Researcher: The target is a bacterial DNA-binding protein, with the sequence MTLEALIVDGERAYPPRESEFTKEFWSELAQGRWITTQCTDCGKATFPPKLVCPHCWSTQVEWKALGATGTLYSWTRIHAAPAVFAAEAPYACGIVDLDCGIRLACRLVEDDGVPLTIGQPVEMVVLQYKDGPLFAARPRN

The starting minibinder is SPLSAEFYKSVLKKLLPFIQKHKGEDDFRAKLMEVIKELLADEPFTEEEEEEAVLDLMDLAMDYVAANQ

Here is the predicted structure of the unmutated complex.
């Protein structure tokens, strides 16, 4: 499954730091593929992707597709942003509970005049900047 | 890359006694970072590799503590 891409004019305010390991996540995300690592010894997936399983310390992790739908657990609007996002303030961010059981923090895409509501269904999307991708969630349906 | 899964696992095993003894203390995170830096001090890492390793090991150790509370 491929995430919907939202084209953003400009460059990312603070591009994510990529390691040799996490380059796979970012390159796949740029193609709309939403993935993380899953441990083949204990079976648990983790986000963000980890090169060692944090649950059992196995080195046997694989890339797998991650479910992209969930619910909005909490959110806030950032007016005085950390350096990573300073050029894009104000913006919404929050905690999403994916249906697959993963909880993550991300940017939230808002429609003009439509408030975000805790508990609403959301879906992951790719924000395609000129210099690379970010991930976000938006209201679904 | 010198920052392999096997390298990280070897460091995490050395950290385990410290984690078990000190988890839950108010200053645990700060002490953990100091211990990790000490464990990496003799490694022939670039400055960037050392910074990456410290952050990765902090994340892995804190995730372990959270998973085993």
């Amino acid at each position: 499954m491929t995430l919907e891409a939202l084209i953003v004019d400009g460059e990312r305010a603070y591009p994510p730091r990529e390691s040799e390991f996490t380059k796979e996540f970012w390159s796949e995300l740029a193609q709309g593929r939403w993935i993380t690592t899953q441990c083949t010894d204990c079976g648990k997936a983790t986000f963000p992707p980890k090169l060692v399983c944090p649950h059992c310390w196995s080195t046997q992790v694989e890339w797998k597709a991650l479910g992209a739908t969930g619910t909005l657990y909490s959110w806030t609007r950032i007016h005085a942003a950390p350096a990573v996002f300073a050029a894009e303030a104000p913006y919404a961010c929050g905690i999403v509970d994916l249906d697959c059981g993963i909880r993550l923090a991300c940017r939230l895409v808002e429609d003009d005049g439509v408030p975000l509501t805790i508990g609403q269904p959301v879906e992951m999307v790719v924000l395609q900047y000129k210099d690379g991708p970010l991930f976000a969630a938006r209201p679904r349906n | 890359s010198p920052l392999s899964a096997e390298f990280y696992k070897s460091v995490l095993k050395k950290l385990l006694p410290f984690i078990q003894k000190h988890k839950g203390e108010d200053d645990f995170r700060a002490k953990l970072m100091e211990v990790i830096k000490e464990l990496l001090a003799d490694e022939p890492f670039t400055e960037e590799e050392e910074e990456e390793a410290v952050l990765d090991l902090m994340d892995l150790a804190m995730d372990y503590v959270a998973a085993n509370q």

Modeller: The structures here are computed, and every effect on binding is a prediction drawn from them, not a measurement.

Researcher: The first trial changes the binder's D to K at position 63, in helix 3. The aspartate forms a salt bridge with target K50 and rests against target P54.

Modeller: That is predicted to diminish binding, and no reliable pose emerges. An attraction to K50 probably becomes a repulsion. The starting design remains the template, the best so far, on which each trial builds.

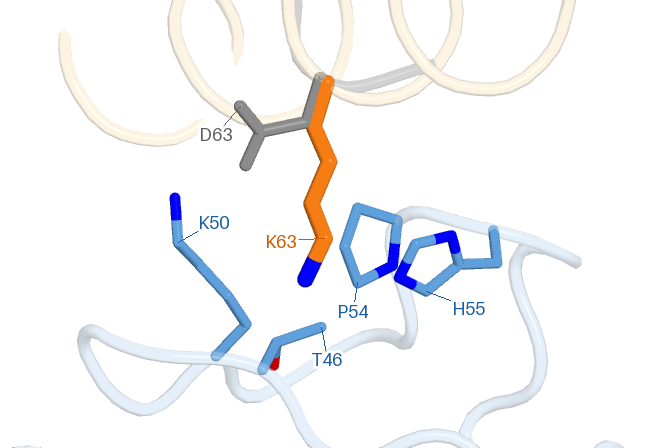
D to K at position 63 on the earlier pose, near target K50 and P54, with the old side chain gray, the new one orange and target residues blue. Throughout, dashed lines are the polar contacts of just the one model drawn; the description keeps to bonds found in a majority of the models.

Researcher: What about E to L at position 6 with I to L at position 19, both in helix 1? E6 grazes target T59, and I19 has no stable contact.

Modeller: The pair is inferior by the score and yields no trustworthy pose. Such sparse contacts don't explain why, and neither mutation can be singled out.

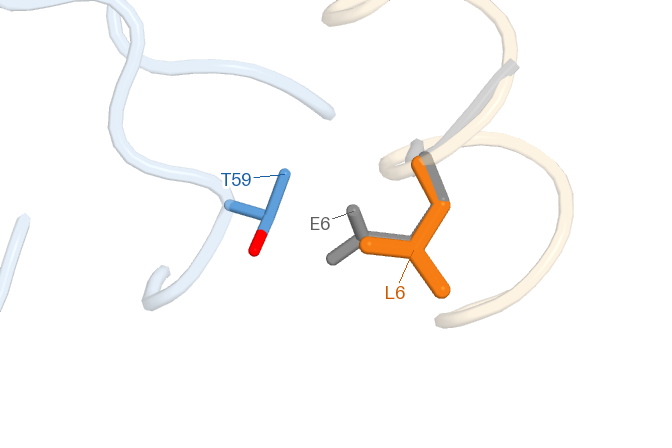
E to L at position 6 on the earlier pose, with target T59.

Researcher: And D to E at position 59, in helix 3? The aspartate only brushes target K50.

Modeller: Predicted binding is about the same. The longer glutamate makes a salt bridge with K50, but an exposed ion pair may gain little over contact with water. The template keeps D59.

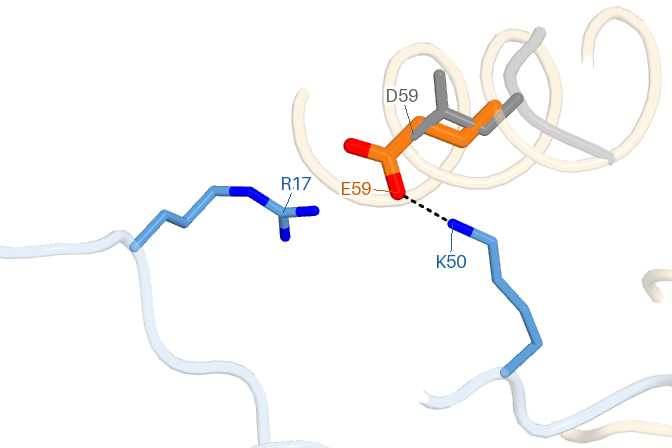
D to E at position 59, with target R17 and K50.

Researcher: Next is S to N at position 4, a loop residue in faint contact with target L51.

Modeller: The two are level by the score, so the template stands. Asparagine touches L51 just as lightly, while binder E52 loses contact with target S19.

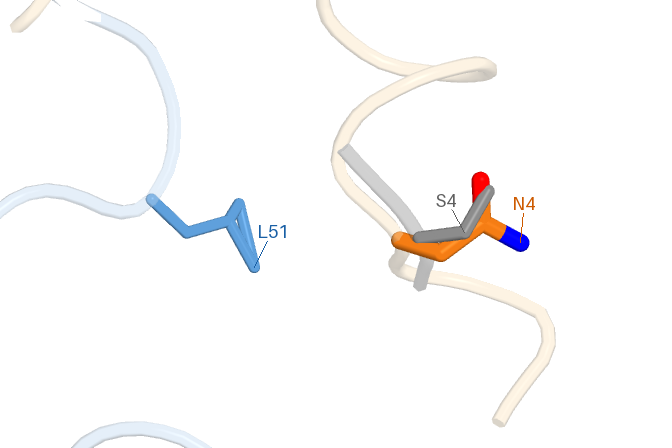
S to N at position 4, beside target L51.

Researcher: How about A to D at position 5, in helix 1? The alanine sits against target L51 and T59.

Modeller: It is inferior by the score, with no dependable pose, and is dropped. A charged group probably fits poorly where a methyl meets the nonpolar L51.

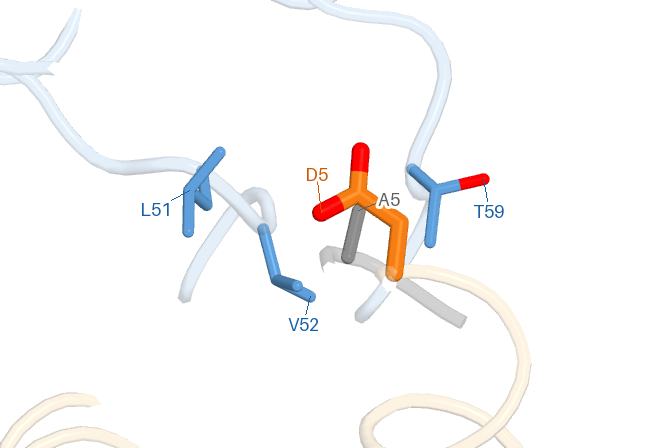
A to D at position 5, with target L51, V52 and T59.

Researcher: Then A to Y at position 67, in the loop after helix 3, where alanine contacts target H55.

Modeller: This is predicted to boost binding, and Y67 enters the template. Tyrosine lies against target P54 as well as H55. Its broad ring likely covers surface that a methyl cannot reach.

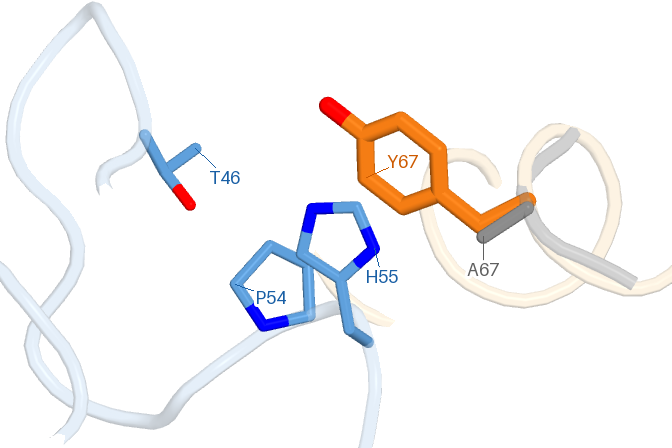
A to Y at position 67, with target T46, P54 and H55.

Researcher: What does E to R at position 52 do? This helix 3 glutamate leans on target S19.

Modeller: It leaves predicted binding essentially unchanged and isn't kept. Arginine hydrogen-bonds to the backbone of target R17, but binder D56 loses its salt bridge with that residue. The two effects may cancel.

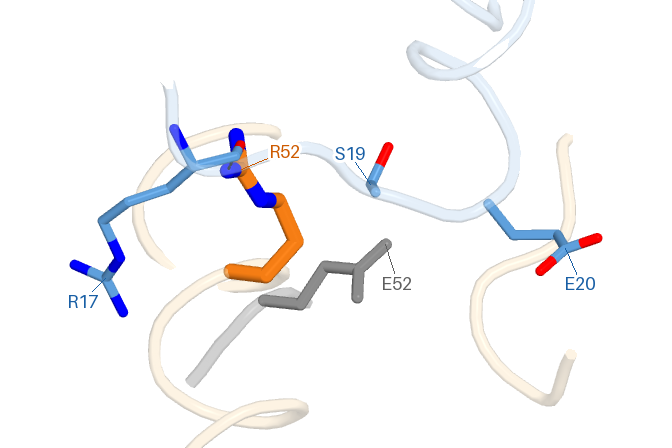
E to R at position 52, with target R17, S19 and E20.

Researcher: Now S to P at position 4 with K to R at position 9. S4 skims target L51, and K9, in helix 1, lies against target T59.

Modeller: Together they are predicted to diminish binding, so neither stays. Proline still skims L51, while arginine retains T59 and hydrogen-bonds to the backbone of target W57. The salt bridge from binder D56 to target R17 disappears, which may contribute, but the mutations' effects can't be separated.

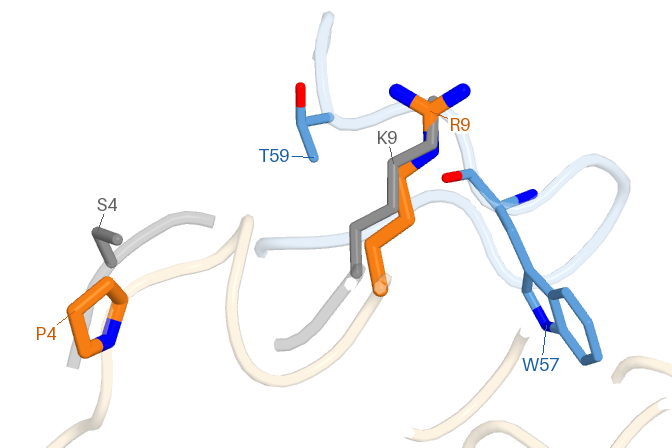
K to R at position 9 and S to P at position 4, with target W57 and T59.

Researcher: And L to R at position 16, in helix 1? The leucine rests on target W57.

Modeller: The variant is superior by the score and becomes the template. Arginine rests on W57 too, so the contacts alone don't explain the gain. Its flat, positive end may interact favorably with the aromatic ring.

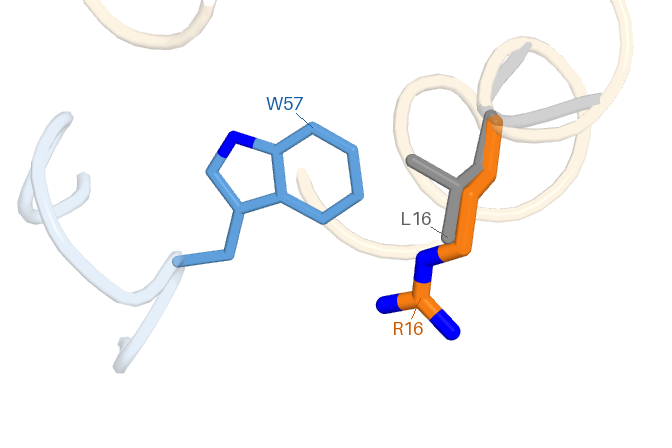
L to R at position 16, beside target W57.

Researcher: What about Y to E at position 67, where the ring covers target P54 and H55?

Modeller: That is far inferior by the score, and Y67 stays. Glutamate touches and hydrogen-bonds to H55 but gives up P54. Since tyrosine also outperforms alanine, broad ring packing seems to matter more here than that hydrogen bond.

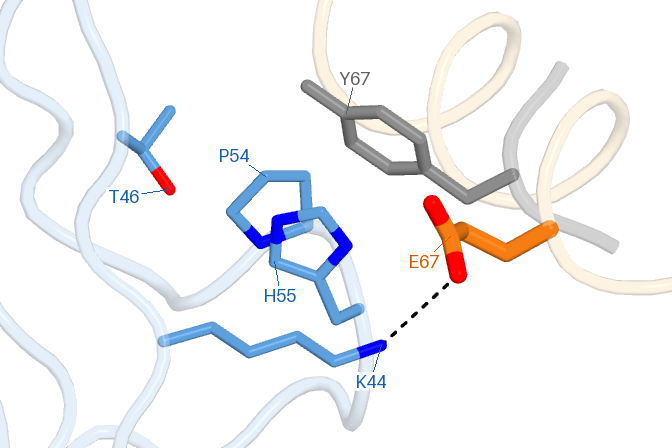
Y to E at position 67, with target K44, T46, P54 and H55.

Researcher: Next, S to N at position 4 comes with K to I at position 13, in helix 1. S4 has only marginal contact with target L51, as K13 does with target W57.

Modeller: The pair is predicted to boost binding greatly, and both join the template. The pose shifts: N4 brushes target E20, and I13 settles against target V52 and T59. Binder K9 gains target L51, V52 and a hydrogen bond to the T59 backbone. Binder A5 leaves L51 and T59, and binder L12 leaves W57.

The position 4 mutation alone is neutral on an earlier template, which points toward isoleucine, whose branched, nonpolar side chain suits V52. But I13 is not tested alone, so that is an inference.

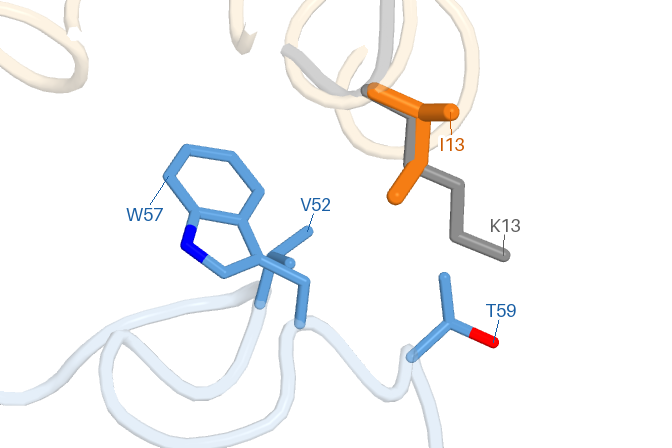
K to I at position 13, with the old binder laid onto the new pose and target V52, W57 and T59.

Researcher: Then N to E at position 4, where asparagine lightly touches target E20?

Modeller: It is inferior by the score, so N4 remains. Glutamate presses against E20, and the like charges probably repel. Binder E52 gains a salt bridge with target R17, but binder Y67 loses target T46 and its hydrogen bond to target H55.

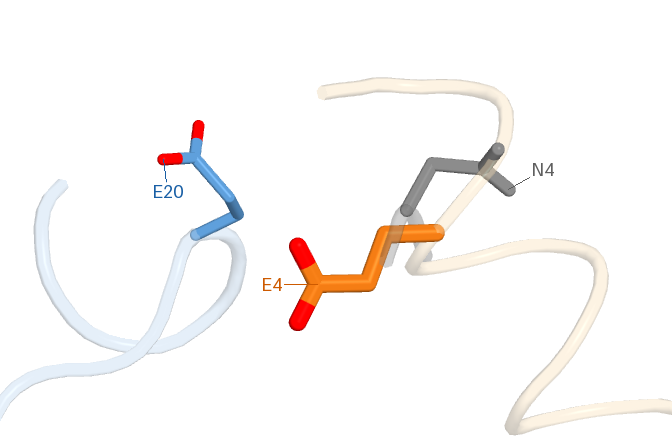
N to E at position 4, beside target E20.

Researcher: How about L to W at position 12 with E to Q at position 52? L12, in helix 1, now contacts target L51 and V52, and E52 grazes target R17.

Modeller: They are predicted to diminish binding sharply, and both are dropped. Q52 has no stable contact. W12 trades L51 for target W57, also hydrogen-bonding to its backbone. Binder R16, I19 and Q20 gain contacts with W57, but binder K9 and I13 lose V52, and binder L55 loses R17. The bulky ring may pry helix 1 away from V52, although Q52 could share the responsibility.

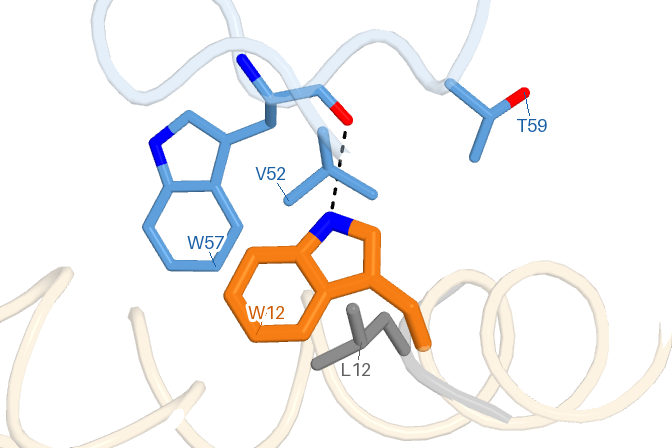
L to W at position 12, with the old binder laid onto the new pose and target V52, W57 and T59.

Researcher: And Q to L at position 69, the binder's last residue, which lies against target R103?

Modeller: This is superior by the score, and the template takes L69. Leucine moves onto target W57, whose ring plausibly suits a nonpolar partner. The gain comes even though binder Y67 loses target T46 and its hydrogen bond to target H55.

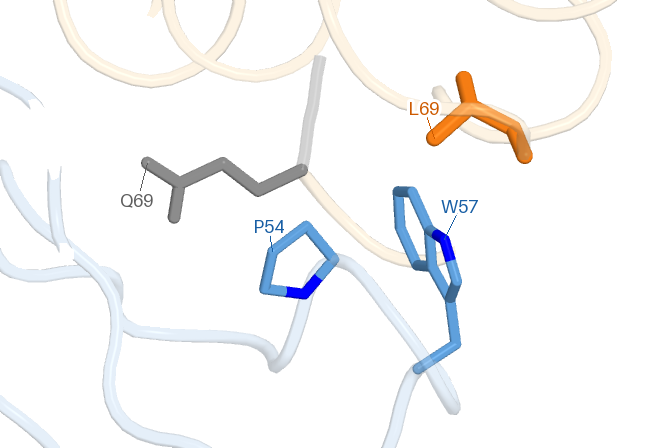
Q to L at position 69, with the old binder laid onto the new pose and target P54 and W57.

Researcher: What of Y to H at position 64, in helix 3? The tyrosine contacts target K50, V52, P54 and W57, and hydrogen-bonds to the V52 backbone.

Modeller: Histidine is predicted to diminish binding, so Y64 stays. It keeps the hydrogen bond and the packing except with K50, while binder K9 loses V52 and binder L69 loses W57. Binder D63 regains its K50 salt bridge and binder Y67 its lost contacts, without making up the difference. The smaller, more polar ring probably fills this site less well.

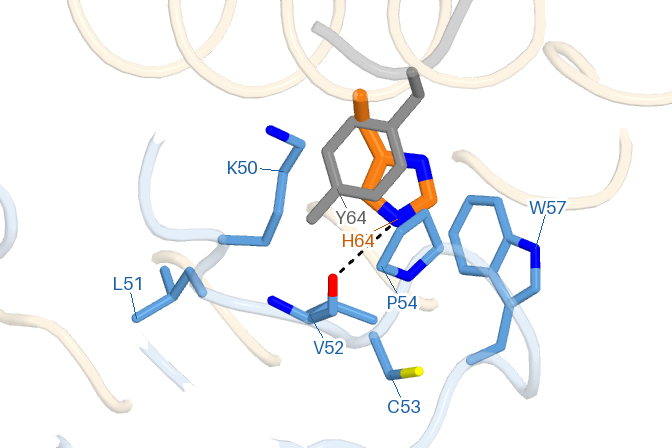
Y to H at position 64, among target K50, L51, V52, C53, P54 and W57.

Researcher: And L to V at position 12, with the leucine lying against target L51 and V52?

Modeller: Valine is far inferior by the score and isn't kept. The pose shifts, and V12 touches V52 and target W57 but not L51. Binder Y8 gains L51, binder I19 gains W57, and binder E52 pairs with target R17. However, binder K9 and I13 lose V52, and binder A5 loses its backbone hydrogen bond to target E20. The tryptophan variant loses the same V52 contacts, suggesting that leucine's size and shape keep helix 1 seated.

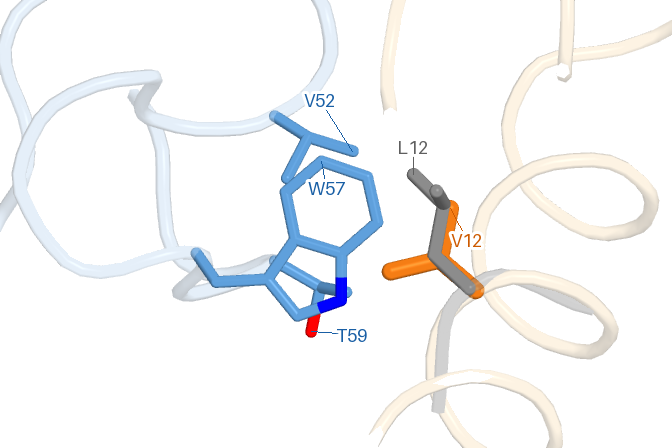
L to V at position 12, with the old binder laid onto the new pose and target V52, W57 and T59.

Researcher: Which design comes out best overall?

Modeller: The one carrying N4, I13, R16, Y67 and L69. It is far superior to the start by the score, and its interface is predicted with confidence. Its sequence is SPLNAEFYKSVLIKLRPFIQKHKGEDDFRAKLMEVIKELLADEPFTEEEEEEAVLDLMDLAMDYVAYNL

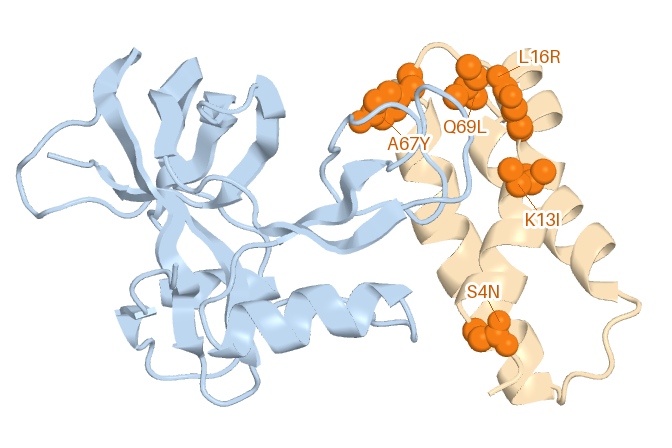
The final complex, with the target pale blue, the binder pale orange and side chains that differ from the start as orange spheres.

Researcher: What does this target want from a binder?

Modeller: The predictions favor close, largely nonpolar packing on the target loop from K50 to T59. In helix 1, that means leucine at 12 on target L51 and V52, isoleucine at 13 on V52 and T59, and lysine at 9 lying across all of these and bonding to the T59 backbone. Target W57 suits arginine at 16 and leucine at 69. Tyrosines are favored at 64, between target K50, V52, P54 and W57, and at 67, over K50, P54 and H55.

Alongside, binder D56 and D59 pair with target R17, binder L55 touches it, and binder L60 rests on target F21, though those contacts are less directly tested.

The predictions disfavor acidic residues at binder positions 4, 5 and 67, lysine at 63 in the starting pose, histidine at 64, and valine or possibly tryptophan at 12. An added hydrogen bond or salt bridge does not by itself promise a predicted gain, especially when packing is lost in exchange.